# Fitting a helical minibinder to ribosomal protein uS5

The site considered here on bacterial small ribosomal subunit protein uS5 poses a problem of mixed chemistry. Aliphatic and aromatic side chains lie among arginines, a lysine and aspartates, across strands and neighboring helices and loops. Covering nonpolar surface is generally favorable, while taking water away from a charge is costly, and here a binder meets both kinds of group side by side.

Target sequence: MARPRGQRSNNRERDRPDFDQKVLDIRRTARVVKGGRRFTFRASVVIGNRSGRVGFGMGKGADVSSAIEKAVNQAKKHMCDIPLTKHKSIPHEVYAKTGAARVVLKPAREGRGMMAGGPVRVVADLAGIKNLTGKILSRTPNKLNNARAVIDALRMLKSNV

Starting minibinder, 63 residues long: DPDDDALAEFDDELAEIAITFMNEGNFRRAERDLRRLLRKFGGGSPEMRRHARRTLEFFRRLQ

All structures and binding effects described here, however reasonable they look, are computed and not measured.

In the starting model, the binder's first helix lies against target strand residues, including Val23, Ile26 and Phe41. Its third helix meets target Asp63, Ser65, Ile68 and Glu69. Each mutant is made from, and compared with, the best design so far, called the parent.

## 1. A15L

Binder Ala15, in helix 1, rests against target Ile26. Leucine offers a larger nonpolar side chain in its place.

The mutant ranks lower and is set aside. It has no reliably modelled pose, so its contacts cannot be read. One possibility is that the helix lies too close to the target to accommodate the extra carbons.

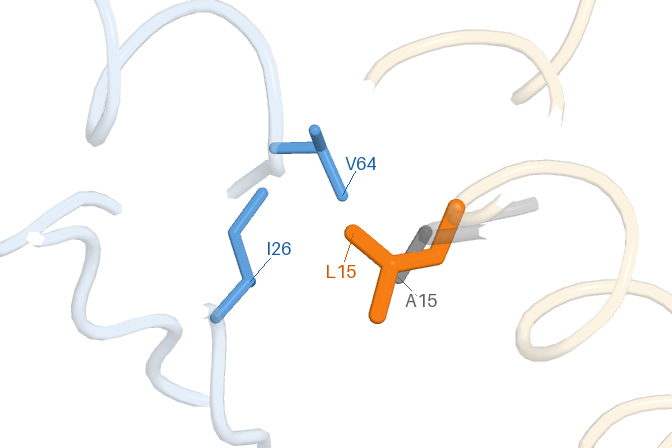
A15L near target Ile26 and Val64, with the old side chain in gray, the new one in orange and target residues in blue. The close-ups each come from a single predicted structure, whose polar contacts are dashed; only those that persist from model to model count as bonds in the text.

## 2. A15W

The same binder alanine, next to target Ile26, now becomes tryptophan, with its broad aromatic rings.

This edit is predicted to weaken binding, and alanine stays. Again the binder cannot be placed with confidence. If room is limited here, a rigid indole would be hard to fit without displacing the helix.

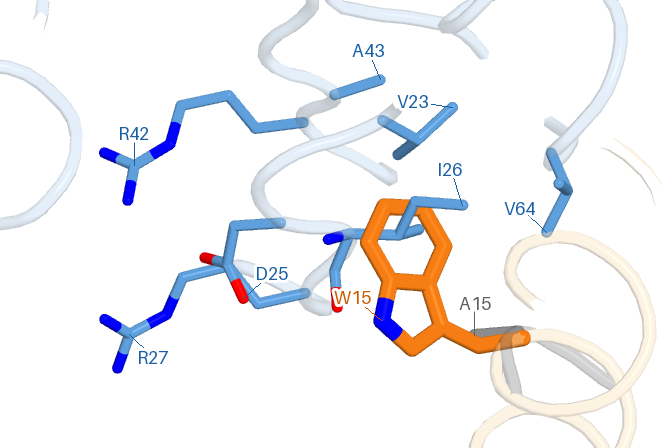
A15W laid onto the parent's pose, among target Val23, Asp25, Ile26, Arg27, Arg42, Ala43 and Val64.

## 3. R54K

In helix 3, binder Arg54 forms a salt bridge with target Asp63. Lysine keeps the positive charge but carries it on a smaller group.

The ranking is essentially unchanged, and the parent is retained. Lys54 lies against Asp63 and preserves the salt bridge, although the pose shifts. Either cation appears able to serve this aspartate.

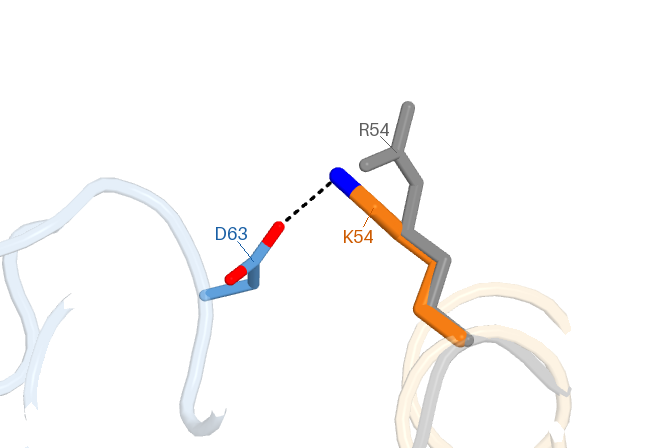
R54K beside target Asp63, with the parent laid onto the mutant's pose.

## 4. M22Q

Binder Met22, in helix 1, nestles against target Gln21, Val23 and Ile68. Glutamine has a similar reach but ends in a polar amide.

The result is a predicted loss, so methionine remains. No dependable pose emerges. Valine and isoleucine side chains offer no hydrogen bonds, so an amide between them would probably give up water with little compensation.

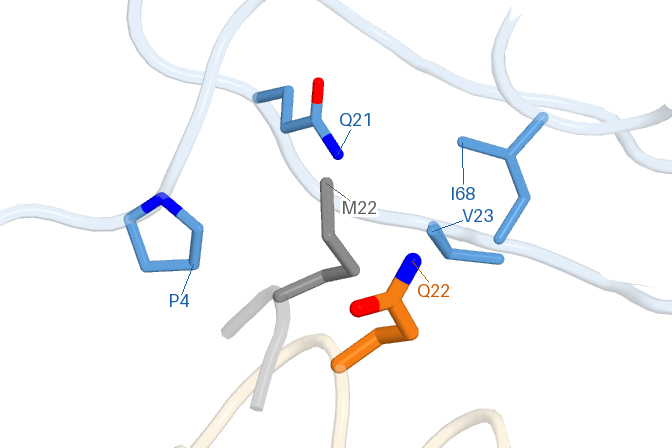
M22Q with target Pro4, Gln21, Val23 and Ile68.

## 5. G25I

Binder Gly25 sits in a loop and makes no consistent contact with the target. Isoleucine adds a bulky, branched side chain.

The mutant ranks below the parent and is dropped. Its placement is uncertain, and contacts do not explain the result. Glycine can adopt backbone angles that isoleucine disfavors, so the cost may lie in the binder's own loop.

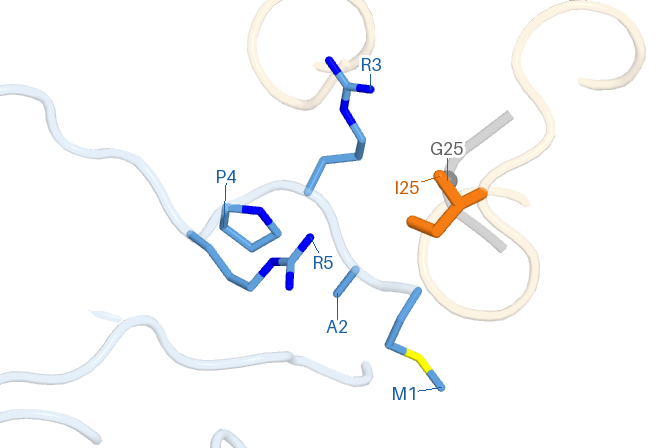
G25I with target Met1, Ala2, Arg3, Pro4 and Arg5.

## 6. D12Q

Binder Asp12, in helix 1, only grazes target Arg28. Glutamine removes the negative charge and lengthens the side chain.

The edit is predicted to be advantageous, and this mutant becomes the parent. Gln12 brushes target Ile26, Arg27 and Arg28, too lightly to establish a cause. A longer, neutral group that both donates and accepts hydrogen bonds may suit this stretch of strand.

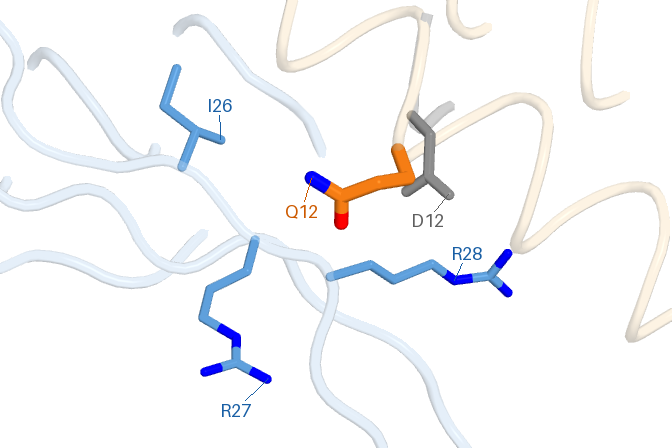
D12Q alongside target Ile26, Arg27 and Arg28.

## 7. A15M

With Gln12 in place, binder Ala15, which contacts target Ile26, is changed to methionine, a long but unbranched and flexible residue.

A large predicted loss follows, and the edit is discarded. There is no trustworthy pose to inspect. Since flexibility does not rescue a larger residue, size is the likeliest problem shared with leucine and tryptophan.

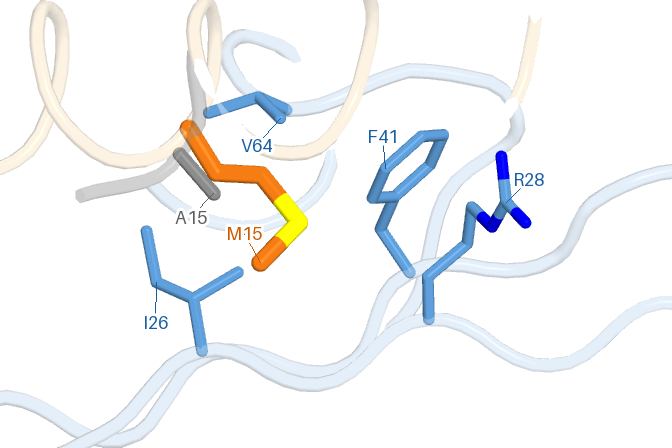
A15M among target Ile26, Arg28, Phe41 and Val64.

## 8. L7Y

Binder Leu7, early in helix 1, makes only glancing contact with target Arg28. Tyrosine introduces an aromatic ring and a hydroxyl.

The change is predicted to be tolerated, ranking about level with the parent, and is not carried forward. Tyr7 still only skims Arg28. Elsewhere, binder His51 gains contact with target Phe41 and Asp63 and a hydrogen bond to the backbone of target Val64. Extra contacts in a model evidently need not improve its ranking.

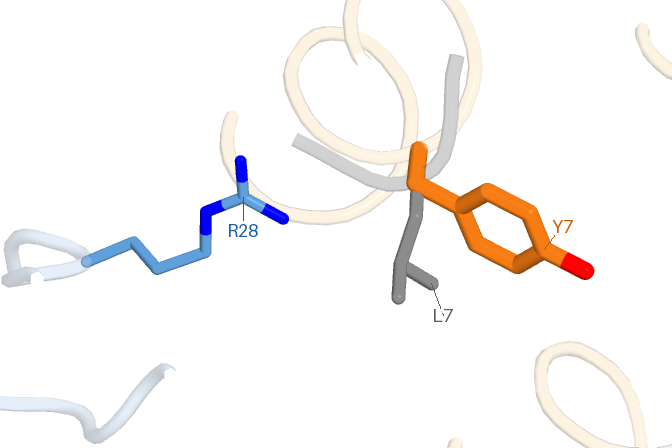
L7Y near target Arg28.

## 9. D11L

Binder Asp11, in helix 1, lies against target Arg28 and Phe41 and forms a salt bridge with that arginine. Leucine has a similar branching pattern but no charge.

This edit is predicted to strengthen binding greatly, and it joins D12Q in the parent. Leu11 contacts target Arg28, Phe39 and Phe41. Binder Asp4 also engages target Arg37, through packing, a salt bridge and a hydrogen bond to its backbone, while binder Arg61 loses its salt bridge to target Glu69.

The phenylalanines and the arginine's hydrocarbon stem probably form a nonpolar patch that suits leucine better than a carboxylate. Covering such a patch can outweigh an ion pair, whose partners must shed water to meet.

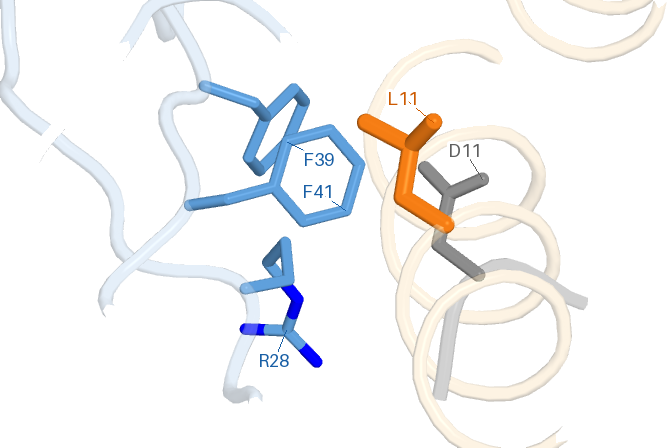
D11L with target Arg28, Phe39 and Phe41.

## 10. I19L

Binder Ile19, further along helix 1, touches target Asp25 and Ile26. Leucine keeps the volume but moves the branch away from the backbone.

The mutant ranks higher and becomes the parent. Leu19 keeps those neighbors and also reaches target Val23, while binder Ala15 gains contact with target Arg27. Binder Asn23 now hydrogen-bonds to target Lys22 in place of packing against it. Hydrogen bonds from binder Asn23 and Gln12 to the target backbone, at Val23 and Arg28 respectively, disappear.

Leucine may fit the strand better, and it also favors helices more than isoleucine does. This mutant cannot separate those effects.

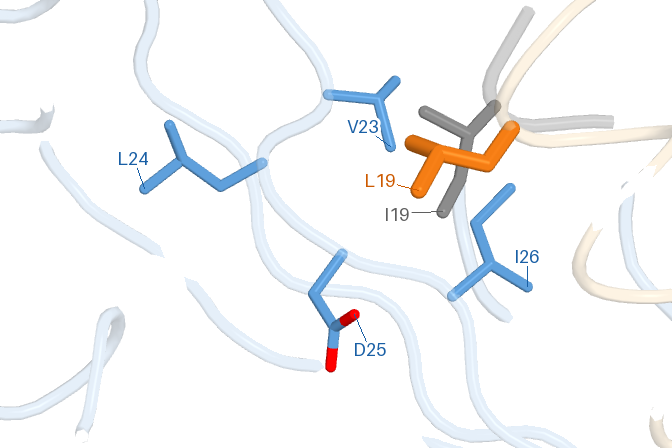
I19L alongside target Val23, Leu24, Asp25 and Ile26.

## 11. A15T

In the current parent, binder Ala15 sits against target Ile26, Arg27 and Phe41. Threonine adds a methyl and a hydroxyl close to the backbone.

Predicted binding weakens, so the parent stands. Thr15 keeps these neighbors and adds target Arg28. Binder His51 meets target Phe41, but binder Leu19 loses target Asp25. Even modest extra bulk may disturb how the helix sits, and threonine's lower helix preference could contribute.

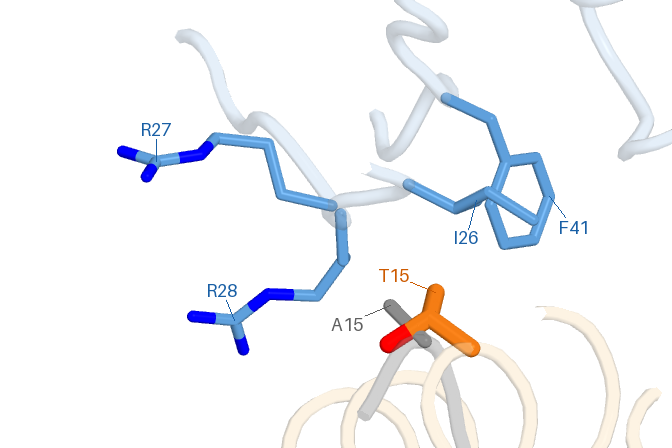
A15T among target Ile26, Arg27, Arg28 and Phe41.

## 12. N23F

Binder Asn23, near the end of helix 1, hydrogen-bonds to target Lys22. Phenylalanine replaces its amide with a nonpolar ring.

The mutant ranks far lower and is not kept. The pose shifts, with Phe23 lying against target Phe19, Gln21, Ile47 and Val72. The ring cannot reproduce the hydrogen bond and may draw the binder toward another patch at the expense of its overall fit.

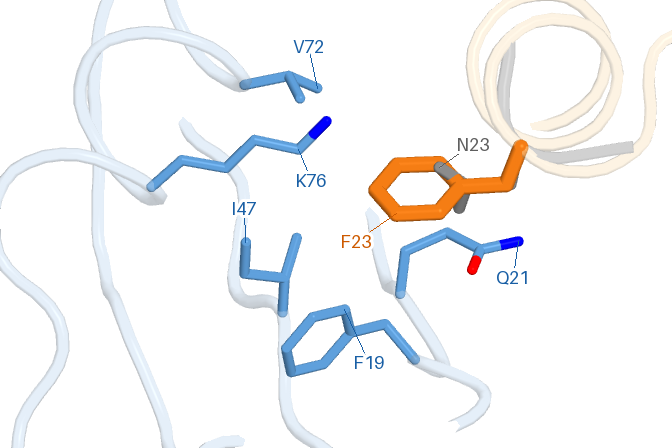
N23F with target Phe19, Gln21, Ile47, Val72 and Lys76, the parent laid onto the mutant's pose.

## 13. L11I

Binder Leu11 covers target Arg28, Phe39 and Phe41. Isoleucine is similarly nonpolar but branches nearer the backbone.

The swap is predicted to be severely damaging, and leucine is retained. Ile11 touches the same residues, yet the pose moves and binder Asp4 loses its hydrogen bond to the backbone of target Arg37. This position seems to need a particular shape as well as hydrophobicity.

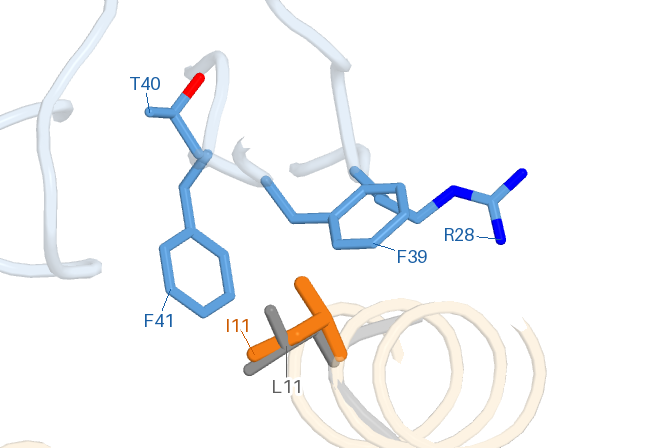
L11I beside target Arg28, Phe39, Thr40 and Phe41.

## 14. L11G

Glycine removes the binder Leu11 side chain altogether from its place against target Arg28, Phe39 and Phe41.

The predicted loss is large, leaving the parent unchanged. Gly11 scarcely reaches those residues. Binder Phe10 and His51 gain contact with target Phe39 as binder Ala8 loses it. Target Arg37 loses its backbone hydrogen bond with binder Asp4 and its salt bridge with binder Asp5. Poorer coverage of the aromatic patch and a less stable helix are both plausible causes.

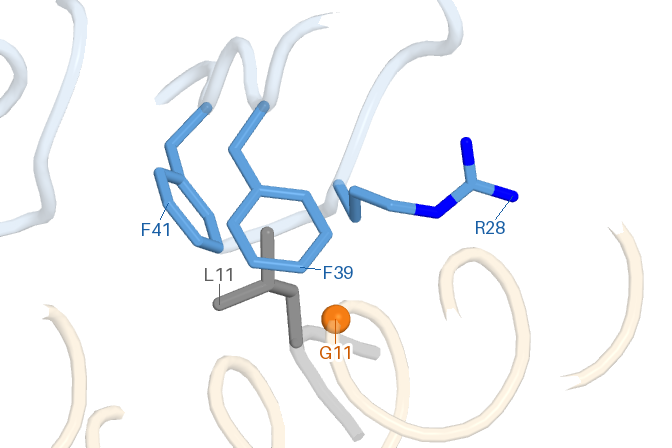
L11G with target Arg28, Phe39 and Phe41.

## 15. L14R

Binder Leu14, in helix 1, has only marginal contact with target Phe41. Arginine puts a long, positively charged side chain there.

The mutant falls far below the parent and is rejected. No convincing pose is found, and the old contact explains little. Leucine may support the binder's own core, or a cation may be unwelcome near the target's arginines.

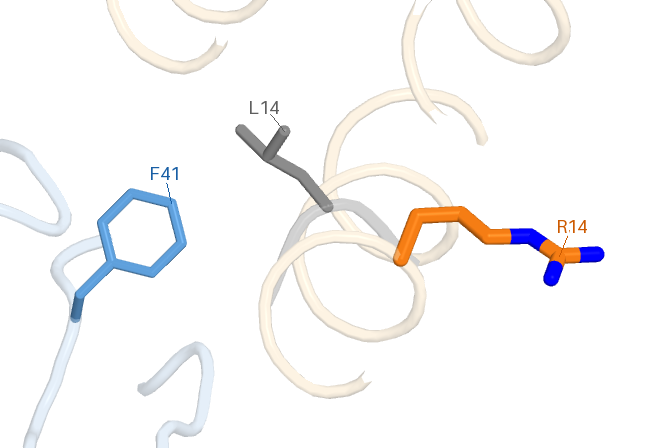
L14R laid onto the parent's pose, near target Phe41.

## 16. A15D

Aspartate brings a negative charge to binder position 15, where alanine contacts target Ile26, Arg27 and Phe41.

The edit is predicted to weaken binding sharply and is not adopted. The mutant has no well-defined placement. Despite the nearby target arginines, aspartate probably adds the cost of burying a charge to the crowding suspected for the other replacements.

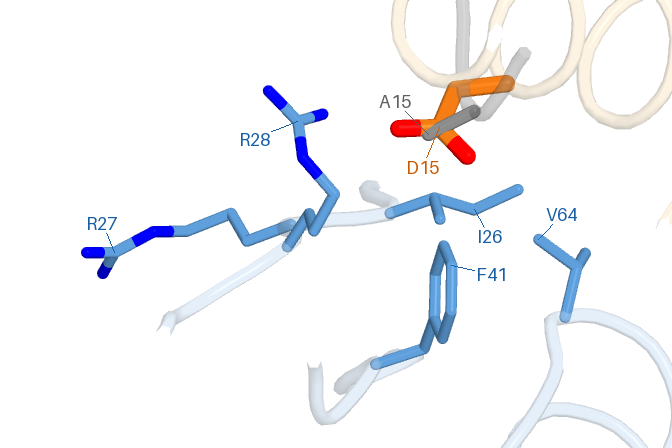
A15D among target Ile26, Arg27, Arg28, Phe41 and Val64.

## What this target wants from a binder

The best design overall is mutant 10, carrying D11L/D12Q/I19L. It ranks far above the start, and its interface is predicted with confidence.

Final sequence: DPDDDALAEFLQELAEIALTFMNEGNFRRAERDLRRLLRKFGGGSPEMRRHARRTLEFFRRLQ

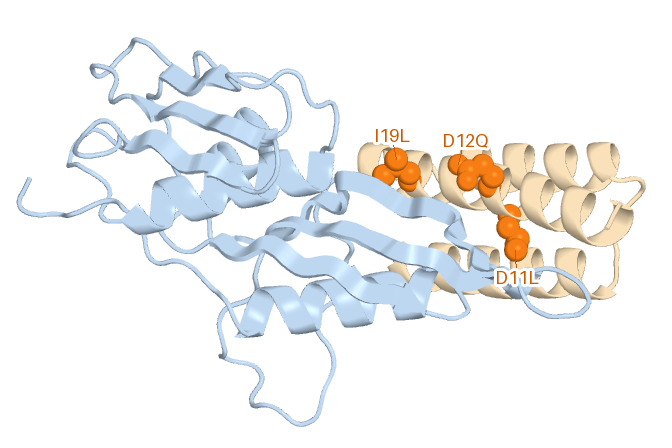
The whole final complex, with the target in pale blue, the binder in pale orange and the side chains changed by D11L/D12Q/I19L as orange spheres.

The predictions favor a helix that presents a closely fitted nonpolar face to the target's strands. Binder position 11 prefers leucine over aspartate, isoleucine or glycine against target Arg28, Phe39 and Phe41. Position 15 does best with the small alanine beside target Ile26, and position 19 prefers leucine to isoleucine across target Val23, Asp25 and Ile26. At position 22, methionine is favored over glutamine against target Val23 and Ile68.

Around this face, the predictions favor glutamine at binder position 12 and asparagine at 23, and accept either arginine or lysine at 54. The final model also places binder Asp4 and Asp5 at target Arg37, and binder Phe58 on target Ser65 and Ile68, though no mutant tests their importance.

On the binder, the predictions argue against anything larger than alanine at 15, charge or altered shape at 11, a polar amide at 22 and phenylalanine at 23. They also favor keeping binder Leu14 and Gly25, which appear to matter despite having little or no contact with the target.